Nanobody side chains at the surface of a DUF2442 domain

A methionine, set in a helix between a proline and a phenylalanine, is the landmark of this site on a DUF2442 domain-containing protein from Actinomycetota. Around it lie loops that mix acidic and greasy side chains. The binder is a nanobody, a single antibody domain with three binding loops, CDR1 to CDR3.

Target sequence: MSAPYEIRAVEYLGGHRLRLTFADGLVGDVDLAERFAGRVGPMFESLRDADYFARVSIDEELGTIVWPNGADLAPDVLHDQAMSLT

Starting nanobody: QVKLEESGGGLVQAGGSLRLSCAASERRFRYNAMAWFRQAPGAEREFVAVISGSLGRTYYADSVKGRFTISRDNAKVTVYLQMNNLKREDTAVYFCAVFEGVAILISEKDYDYWGQGTQVTVSS

A model of the two together, with the target as the first chain:
């Protein structure tokens, strides 16, 4: 059984903006620029660069977005963010 | 300010049990990878166990496998470490850590937020 906040698809919208499609059918946009403007963990340093950020994809086992260096973000947090913008 | 508050440490005889708790201050961490590390005097901090709420997966260091159990109460954003059959080698400060994602990670360098630690002392 999958959680409703699992992410099924991602579309890069430019900058640090993404359109996310969740298992519960929610489609929402998130802007992660502020997330990466301040302190970030060591895996997240490269994500400040928009060209690197654009290399986002879905990891179906994790049920969330991932980047080539192994960084990922908790999908329930992204689901909450996507809901607040509707 | 992210806060991780460990509790449950103390003095225990070898062969005994303790249960550690770590409560996260923010609900946004309820499904993140949450881990325990420990540091004995004069040693490097070492990985103990991790649980990821998104998949419910756990992973244990070989030295504690079969004796320690990590679990989580997602509603309270609290992770637990049940430590059974404690040995003198388990004496250390135990730290709770959280990663912003959900991947299982075993290096201390990968974790974003850390608690202050709770002392576990195992006597013979």
């Amino acid at each position: 059984m999958s959680a409703p906040y699992e992410i099924r698809a991602v579309e890069y919208l430019g900058g640090h903006r993404l359109r996310l499609t969740f298992a519960d059918g929610l489609v929402g946009d998130v802007d992660l620029a502020e997330r990466f403007a301040g302190r970030v963990g060591p895996m997240f340093e490269s994500l400040r660069d928009a060209d690197y950020f654009a290399r986002v994809s879905i990891d179906e086992e994790l049920g969330t977005i991932v980047w080539p260096n192994g960084a990922d973000l908790a999908p329930d947090v992204l689901h909450d963010q996507a809901m607040s913008l509707t | 300010q992210v806060k991780l508050e460990e509790s449950g440490g103390g003095l225990v005889q070898a062969g005994g049990s303790l249960r550690l708790s770590c409560a996260a201050s923010e609900r946004r961490f309820r499904y993140n990878a949450m881990a325990w590390f420990r540091q004995a005097p004069g040693a490097e901090r070492e990985f103990v166990a991790v649980i990821s709420g998104s998949l419910g997966r756990t992973y244990y260091a070989d030295s504690v496998k079969g004796r320690f159990t990590i679990s989580r109460d997602n509603a309270k954003v609290t992770v637990y470490l049940q430590m059974n059959n404690l040995k003198r080698e388990d004496t250390a400060v135990y730290f709770c850590a959280v990663f912003e994602g959900v991947a299982i990670l075993i290096s201390e360098k990968d974790y974003d937020y850390w608690g202050q630690g709770t002392q576990v002392t195992v006597s013979s």

Residues are numbered sequentially along each chain, without an antibody numbering scheme. All structures, and all verdicts on whether a swap helps, hurts or leaves binding alone, are computed rather than measured. Each mutant is made from and compared with the best design so far, called the reference, which is initially the starting nanobody.

The Y31W mutant is predicted to diminish binding greatly. In the reference, this CDR1 tyrosine lies against the target's Y5 and D76. With tryptophan, the nanobody has no reliable modelled placement, so there are no new contacts to read. The larger double ring may be too bulky for the space.

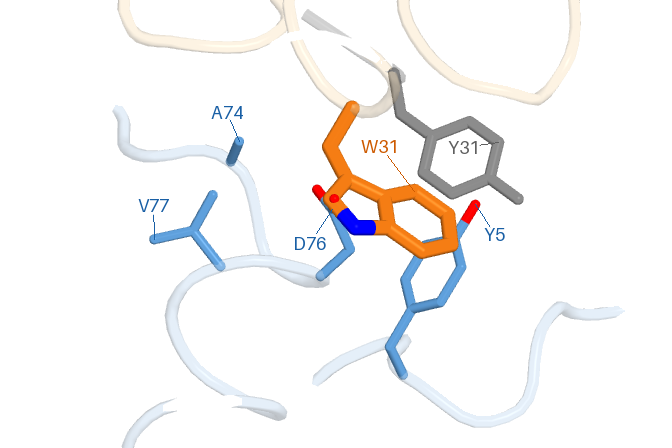
Y31W laid onto the reference pose near target Y5, A74, D76 and V77, with the old side chain gray, the new one orange and the target's residues blue. The close-ups each come from a single predicted structure, whose polar contacts are dashed; the text follows the consensus of the predictions, so the two can differ.

V102K, in CDR3, ranks far lower. Valine nestles against the target's L62 and A74 while hydrogen bonding through the backbone to target D72. The lysine mutant cannot be positioned with confidence, plausibly because a long, charged side chain is a poor partner for those nonpolar groups.

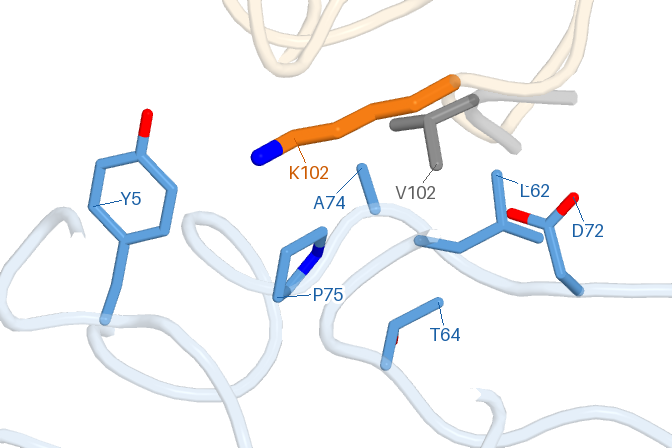
V102K laid onto the reference pose, with target L62, T64, D72 and A74.

With E100N and D112S together, predicted binding is much weaker. The nanobody's E100 forms a salt bridge with target R35, rests on F44 and pairs backbone to backbone with A74. Its D112 makes a backbone hydrogen bond with target R39 and sits against G41. Both CDR3 swaps shorten a side chain and remove a negative charge, and the mutant's uncertain pose leaves their effects inseparable.

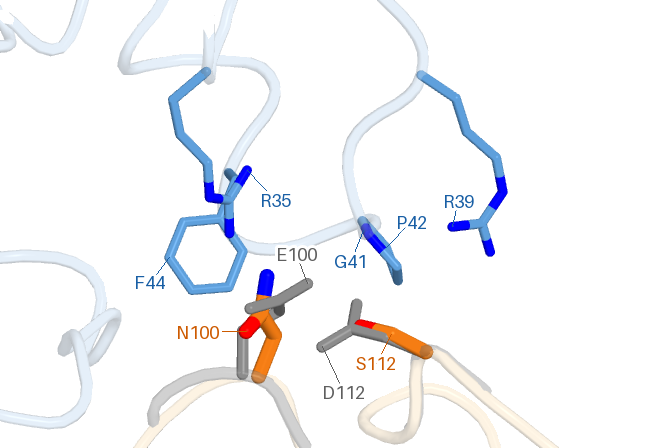
E100N and D112S laid onto the reference pose, with target R35, R39, G41 and F44.

The pair F99R and A103Y scores far below the reference. In CDR3, F99 covers the target's M43, the landmark methionine, and its neighbour F44, while A103 has a backbone hydrogen bond with target D72. No dependable pose emerges. A charge on that greasy patch or a ring in place of a methyl group could each be responsible.

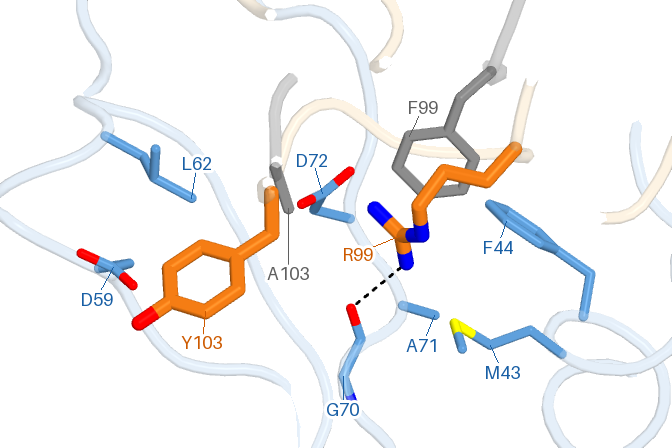
F99R and A103Y with target M43, F44, L62 and D72.

L105F with D112T is predicted to boost binding greatly. In CDR3, leucine 105 only grazes the target's M43, whereas phenylalanine settles onto it, and a broad ring is a natural partner for methionine's polarizable sulfur. Threonine 112 keeps the aspartate's contacts with target R39 and G41. Elsewhere, the nanobody's R57 gains a salt bridge with target E61, and its E100 comes to rest on target V40. Neither swap can be credited alone, and both carry forward in the new reference.

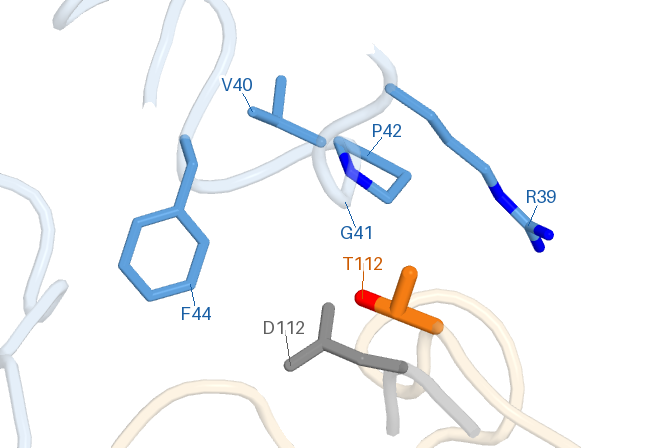
D112T with target R39, V40, G41 and F44.

D110Y plus T112S is markedly inferior by the score. At CDR3 position 110, tyrosine leans on the target's M43 just as aspartate does. Serine 112 retains the backbone hydrogen bond with target R39 but leaves G41. Threonine's missing methyl group may matter, though the tyrosine could also be costly in ways the contacts do not show.

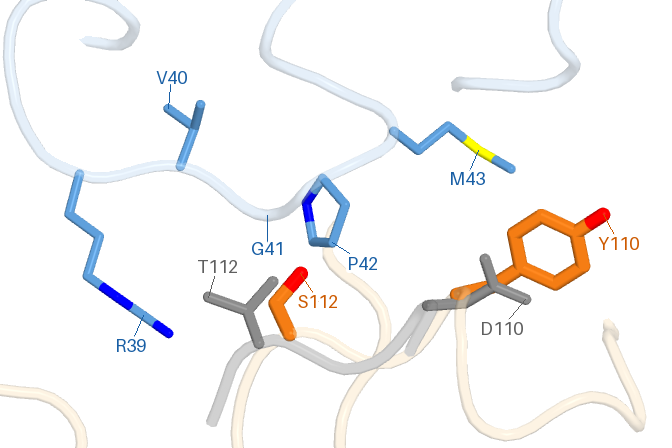
T112S and D110Y with target R39, G41, P42 and M43.

Predicted binding is much weaker for V102F with K109V. Phenylalanine 102 keeps the hydrogen bond with target D72 and the contact with A74, but trades L62 for P75. At CDR3 position 109, lysine and valine both merely brush target P42. The nanobody's T112 also loses its bond with target R39, which suggests that the loop shifts, perhaps to accommodate the ring.

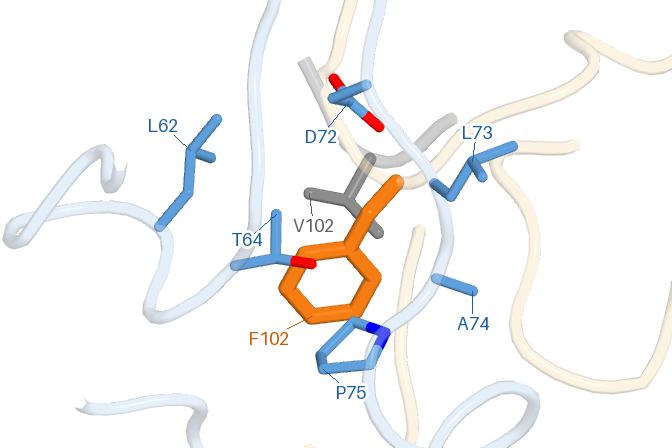
V102F with target L62, D72, A74 and P75.

V102N alone ranks far lower. Asparagine is close to valine in size, yet the complex no longer has a trustworthy pose. Its polar amide presumably cannot replace valine's hydrophobic contact with the target's L62 and A74, so size alone seems insufficient here.

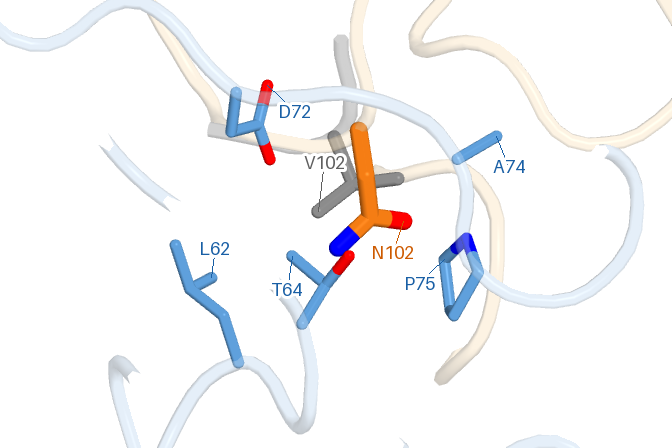
V102N with target L62, D72, A74 and P75.

A103E is predicted to diminish binding sharply. Alanine's link to the target's D72 runs through the backbone, which glutamate could in principle preserve, but the mutant's placement is uncertain. The extra bulk may crowd the loop, and an acid next to D72 may add repulsion.

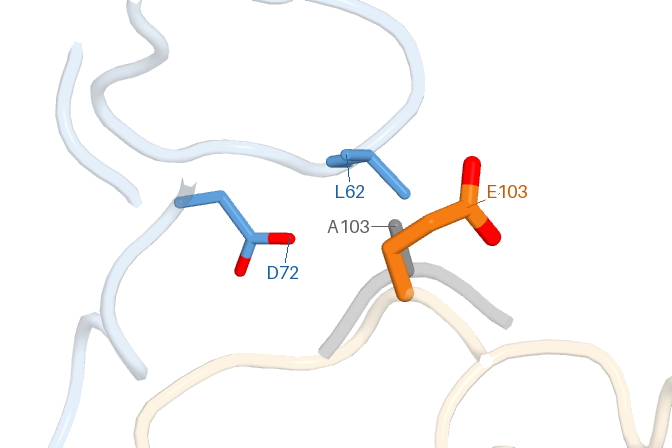
A103E with target L62 and D72.

Y31H combined with S54A scores below the reference. Histidine 31 stays against the target's Y5 and D76 and adds a hydrogen bond to D76. In CDR2, alanine 54 lacks the hydroxyl that serine offers to the backbone of target L62, and makes no lasting contact. The nanobody's E100 also loses target R35 and V40. The new hydrogen bond apparently does not repay these losses.

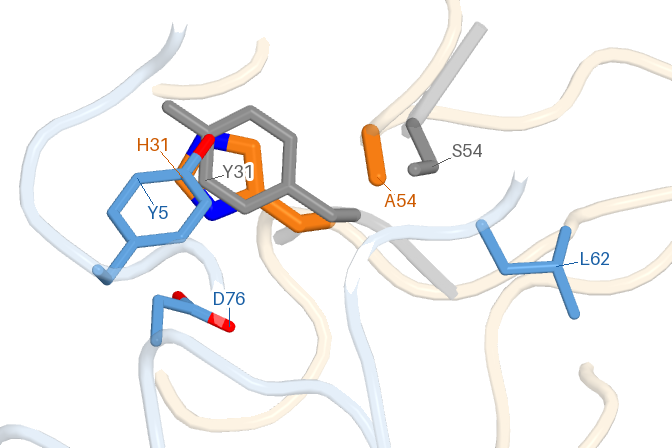
Y31H and S54A with target Y5, L62 and D76.

The mutant carrying F99I and T112G ranks much lower. Isoleucine 99 hardly reaches the target's M43 and F44, which phenylalanine covers. Glycine 112 gives up the bond with target R39 and only skims G41 and P42, and the nanobody's E100 again parts from target R35 and V40. Both swaps remove bulk, and glycine adds flexibility, so this side of the interface probably loosens.

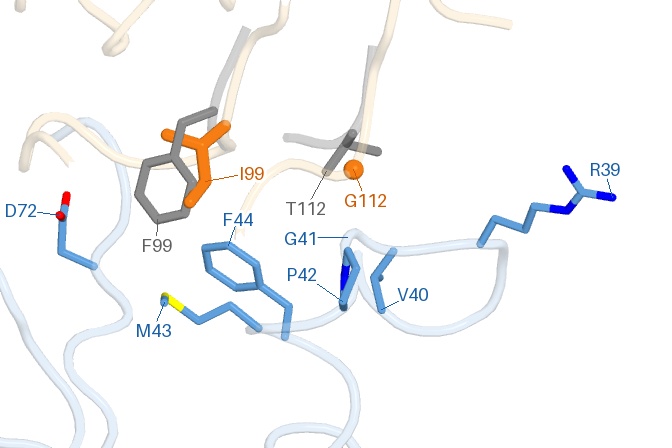
T112G and F99I with target R39, G41, M43 and F44.

For R57N with T112D, predicted binding is weaker. In CDR2, the short, neutral asparagine cannot keep arginine's salt bridge with the target's E61. Aspartate, restored at 112, touches target G41 and F44 but misses the bond with R39. The nanobody's E100 exchanges its contacts with target V40 and G41 for a backbone bond with A74, and its S54 gains a hydrogen bond to target Y5. The lost charge pair is a plausible cost, but is not tested alone.

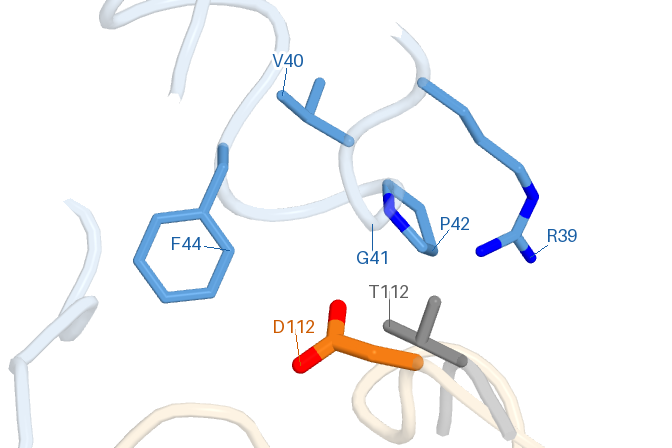
T112D with target R39, V40, G41 and F44.

E100L and V102S together are far inferior by the score. In the reference, E100 pairs with the target's R35, lies on V40 and F44 and hydrogen bonds to the backbone of G41. Leucine could imitate only the nonpolar part of that role, while serine 102 offers little to target L62 and A74. The mutant yields no convincing pose, and either swap might suffice to explain it.

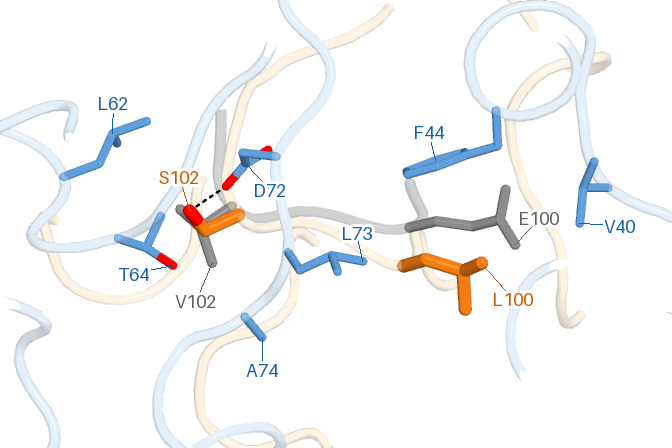
E100L and V102S with target V40, F44, L62 and A74.

N32D with S54A is predicted to diminish binding substantially. CDR1 residue 32 makes only glancing contact with the target's A74 in either form. Alanine 54 loses the hydrogen bond to target L62 and instead touches Y5, which the nanobody's Y31 leaves. The nanobody also loses R57's salt bridge with target E61 and E100's contact with V40, though its Y113 gains target R39. Such scattered changes suggest a shifted fit, without showing which swap drives it.

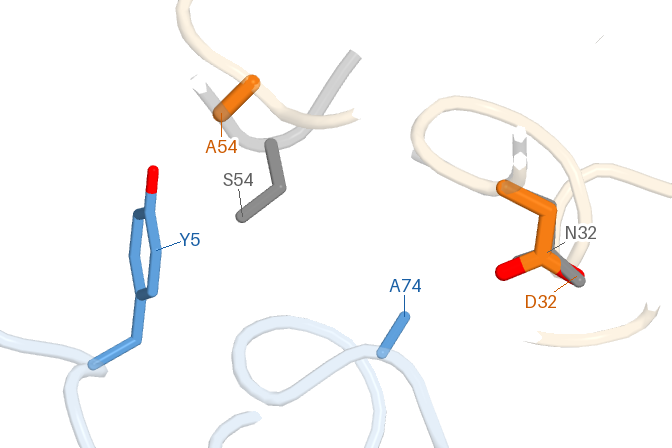
S54A and N32D with target Y5 and A74, the old binder laid onto the new pose.

V102Y scores far below the reference. Like phenylalanine, tyrosine keeps the target's D72 and A74 and reaches P75 at the expense of L62. The nanobody's S54 gains a bond to target Y5, but its Y31 loses Y5, its R57 loses the salt bridge with target E61, and its T112 loses the bond with target R39. A ring here seems to lever distant contacts apart.

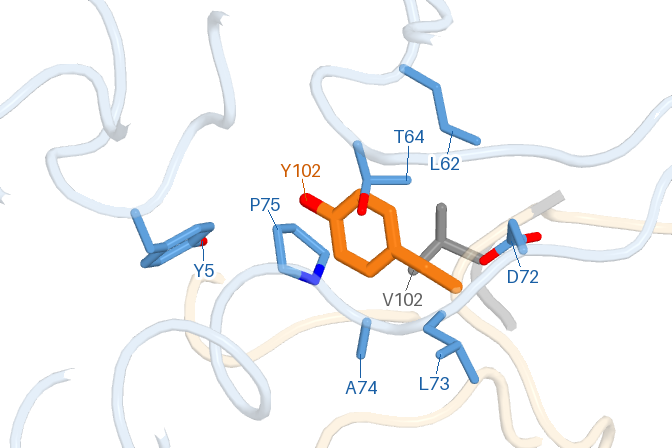
V102Y with target Y5, L62, D72, A74 and P75.

With V102S by itself, predicted binding is much weaker. No pose is well supported, so this swap is damaging even without E100L. Serine is probably too small and polar to stand in for valine against the target's L62 and A74.

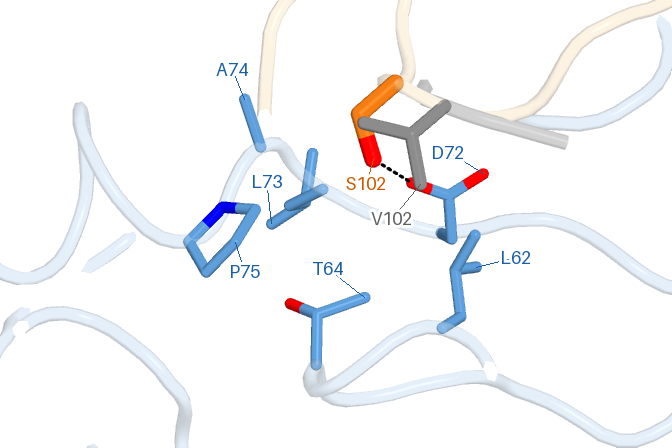
V102S with target L62, D72, A74 and P75.

Y31L ranks higher. Leucine preserves tyrosine's contacts with the target's Y5 and D76 and adds P75. A compact, branched side chain appears to fit this corner more snugly than the rings tried here, and proline offers it a nonpolar surface. The swap joins L105F and D112T in the new reference.

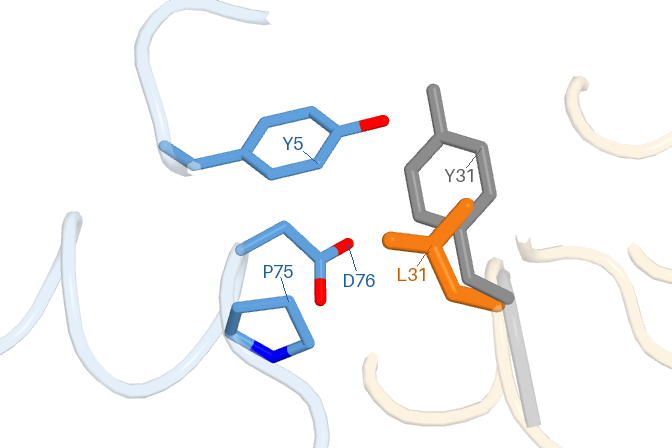
Y31L with target Y5, P75 and D76.

G101A with A103F is inferior by the score, by a wide margin. The nanobody's G101 lies just within reach of the target's F44 and D72, and its A103 bonds to D72 through the backbone. With both enlarged, the placement becomes unreliable. This stretch of CDR3 may have little spare room, or may need glycine's freedom to bend.

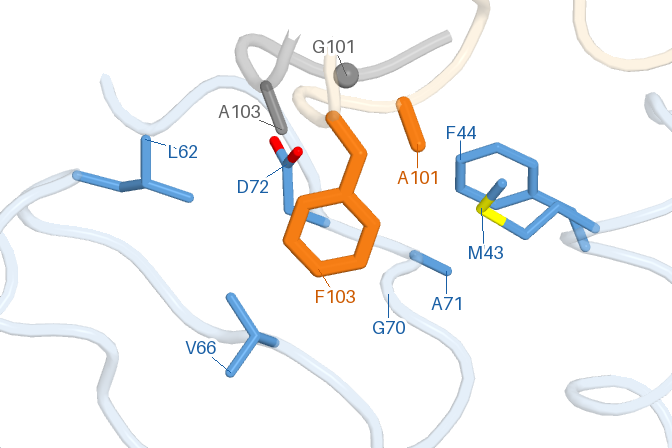
A103F and G101A laid onto the reference pose, with target M43, F44, L62 and D72.

The combination of N32Y and F105W scores far below the reference. Tyrosine 32 makes fuller contact with the target's A74 than asparagine does, and tryptophan 105 lies on target M43 and G70, as phenylalanine does. However, the nanobody's E100 loses target V40 and its T112 loses the bond with target R39. The local contacts do not explain the drop, though added bulk may displace CDR3.

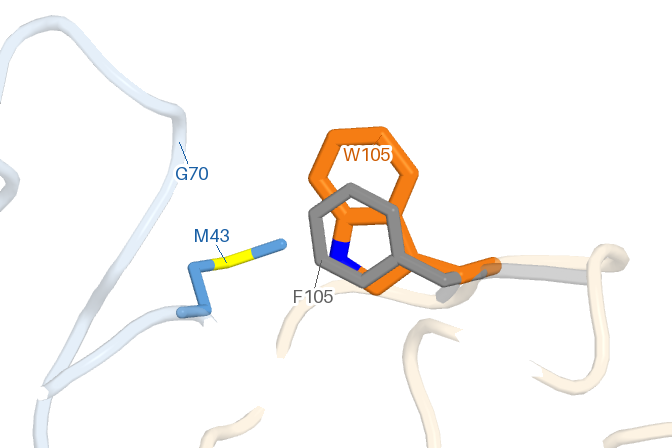
F105W with target M43 and G70.

The best design overall carries Y31L, L105F and D112T. It ranks far higher than the starting nanobody, and its interface is predicted with confidence.

Final nanobody: QVKLEESGGGLVQAGGSLRLSCAASERRFRLNAMAWFRQAPGAEREFVAVISGSLGRTYYADSVKGRFTISRDNAKVTVYLQMNNLKREDTAVYFCAVFEGVAIFISEKDYTYWGQGTQVTVSS

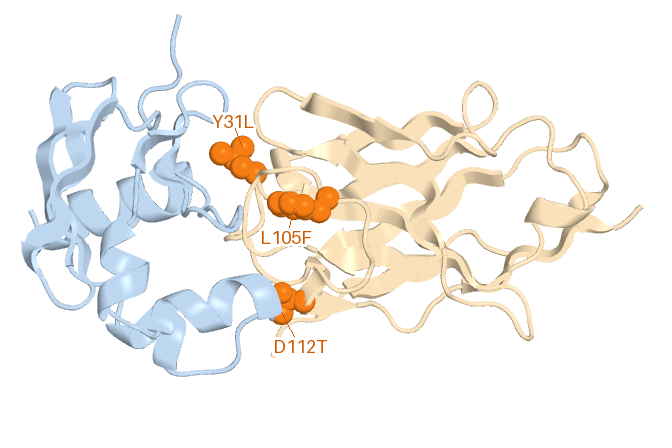
The whole final complex, with the target pale blue, the binder pale orange and the side chains that differ from the start as orange spheres.

The predictions favor a binder whose CDR3 covers the target's nonpolar patches while keeping backbone hydrogen bonds with target D72 and R39. The clearest evidence, from single swaps, favors three modest side chains: valine at 102 against target L62 and A74, alanine at 103 beside target D72, and leucine at 31 against target Y5, P75 and D76.

Paired swaps more tentatively support phenylalanines at 99 and 105 around target M43, with D110 alongside, glutamate at 100 by target V40, G41 and F44, glycine at 101 and threonine at 112. They also favor keeping the nanobody's S54 and R57, although neither is a main contact in the final model. There, the nanobody's R30 forms a salt bridge with target D76, while its R28 sits near the like-charged target R35, and neither has been varied.

The predictions disfavor polar, charged or aromatic side chains at 102, larger ones at 103 and tryptophan at 31. They also caution against any swap that gains a local contact while costing contacts elsewhere along the interface.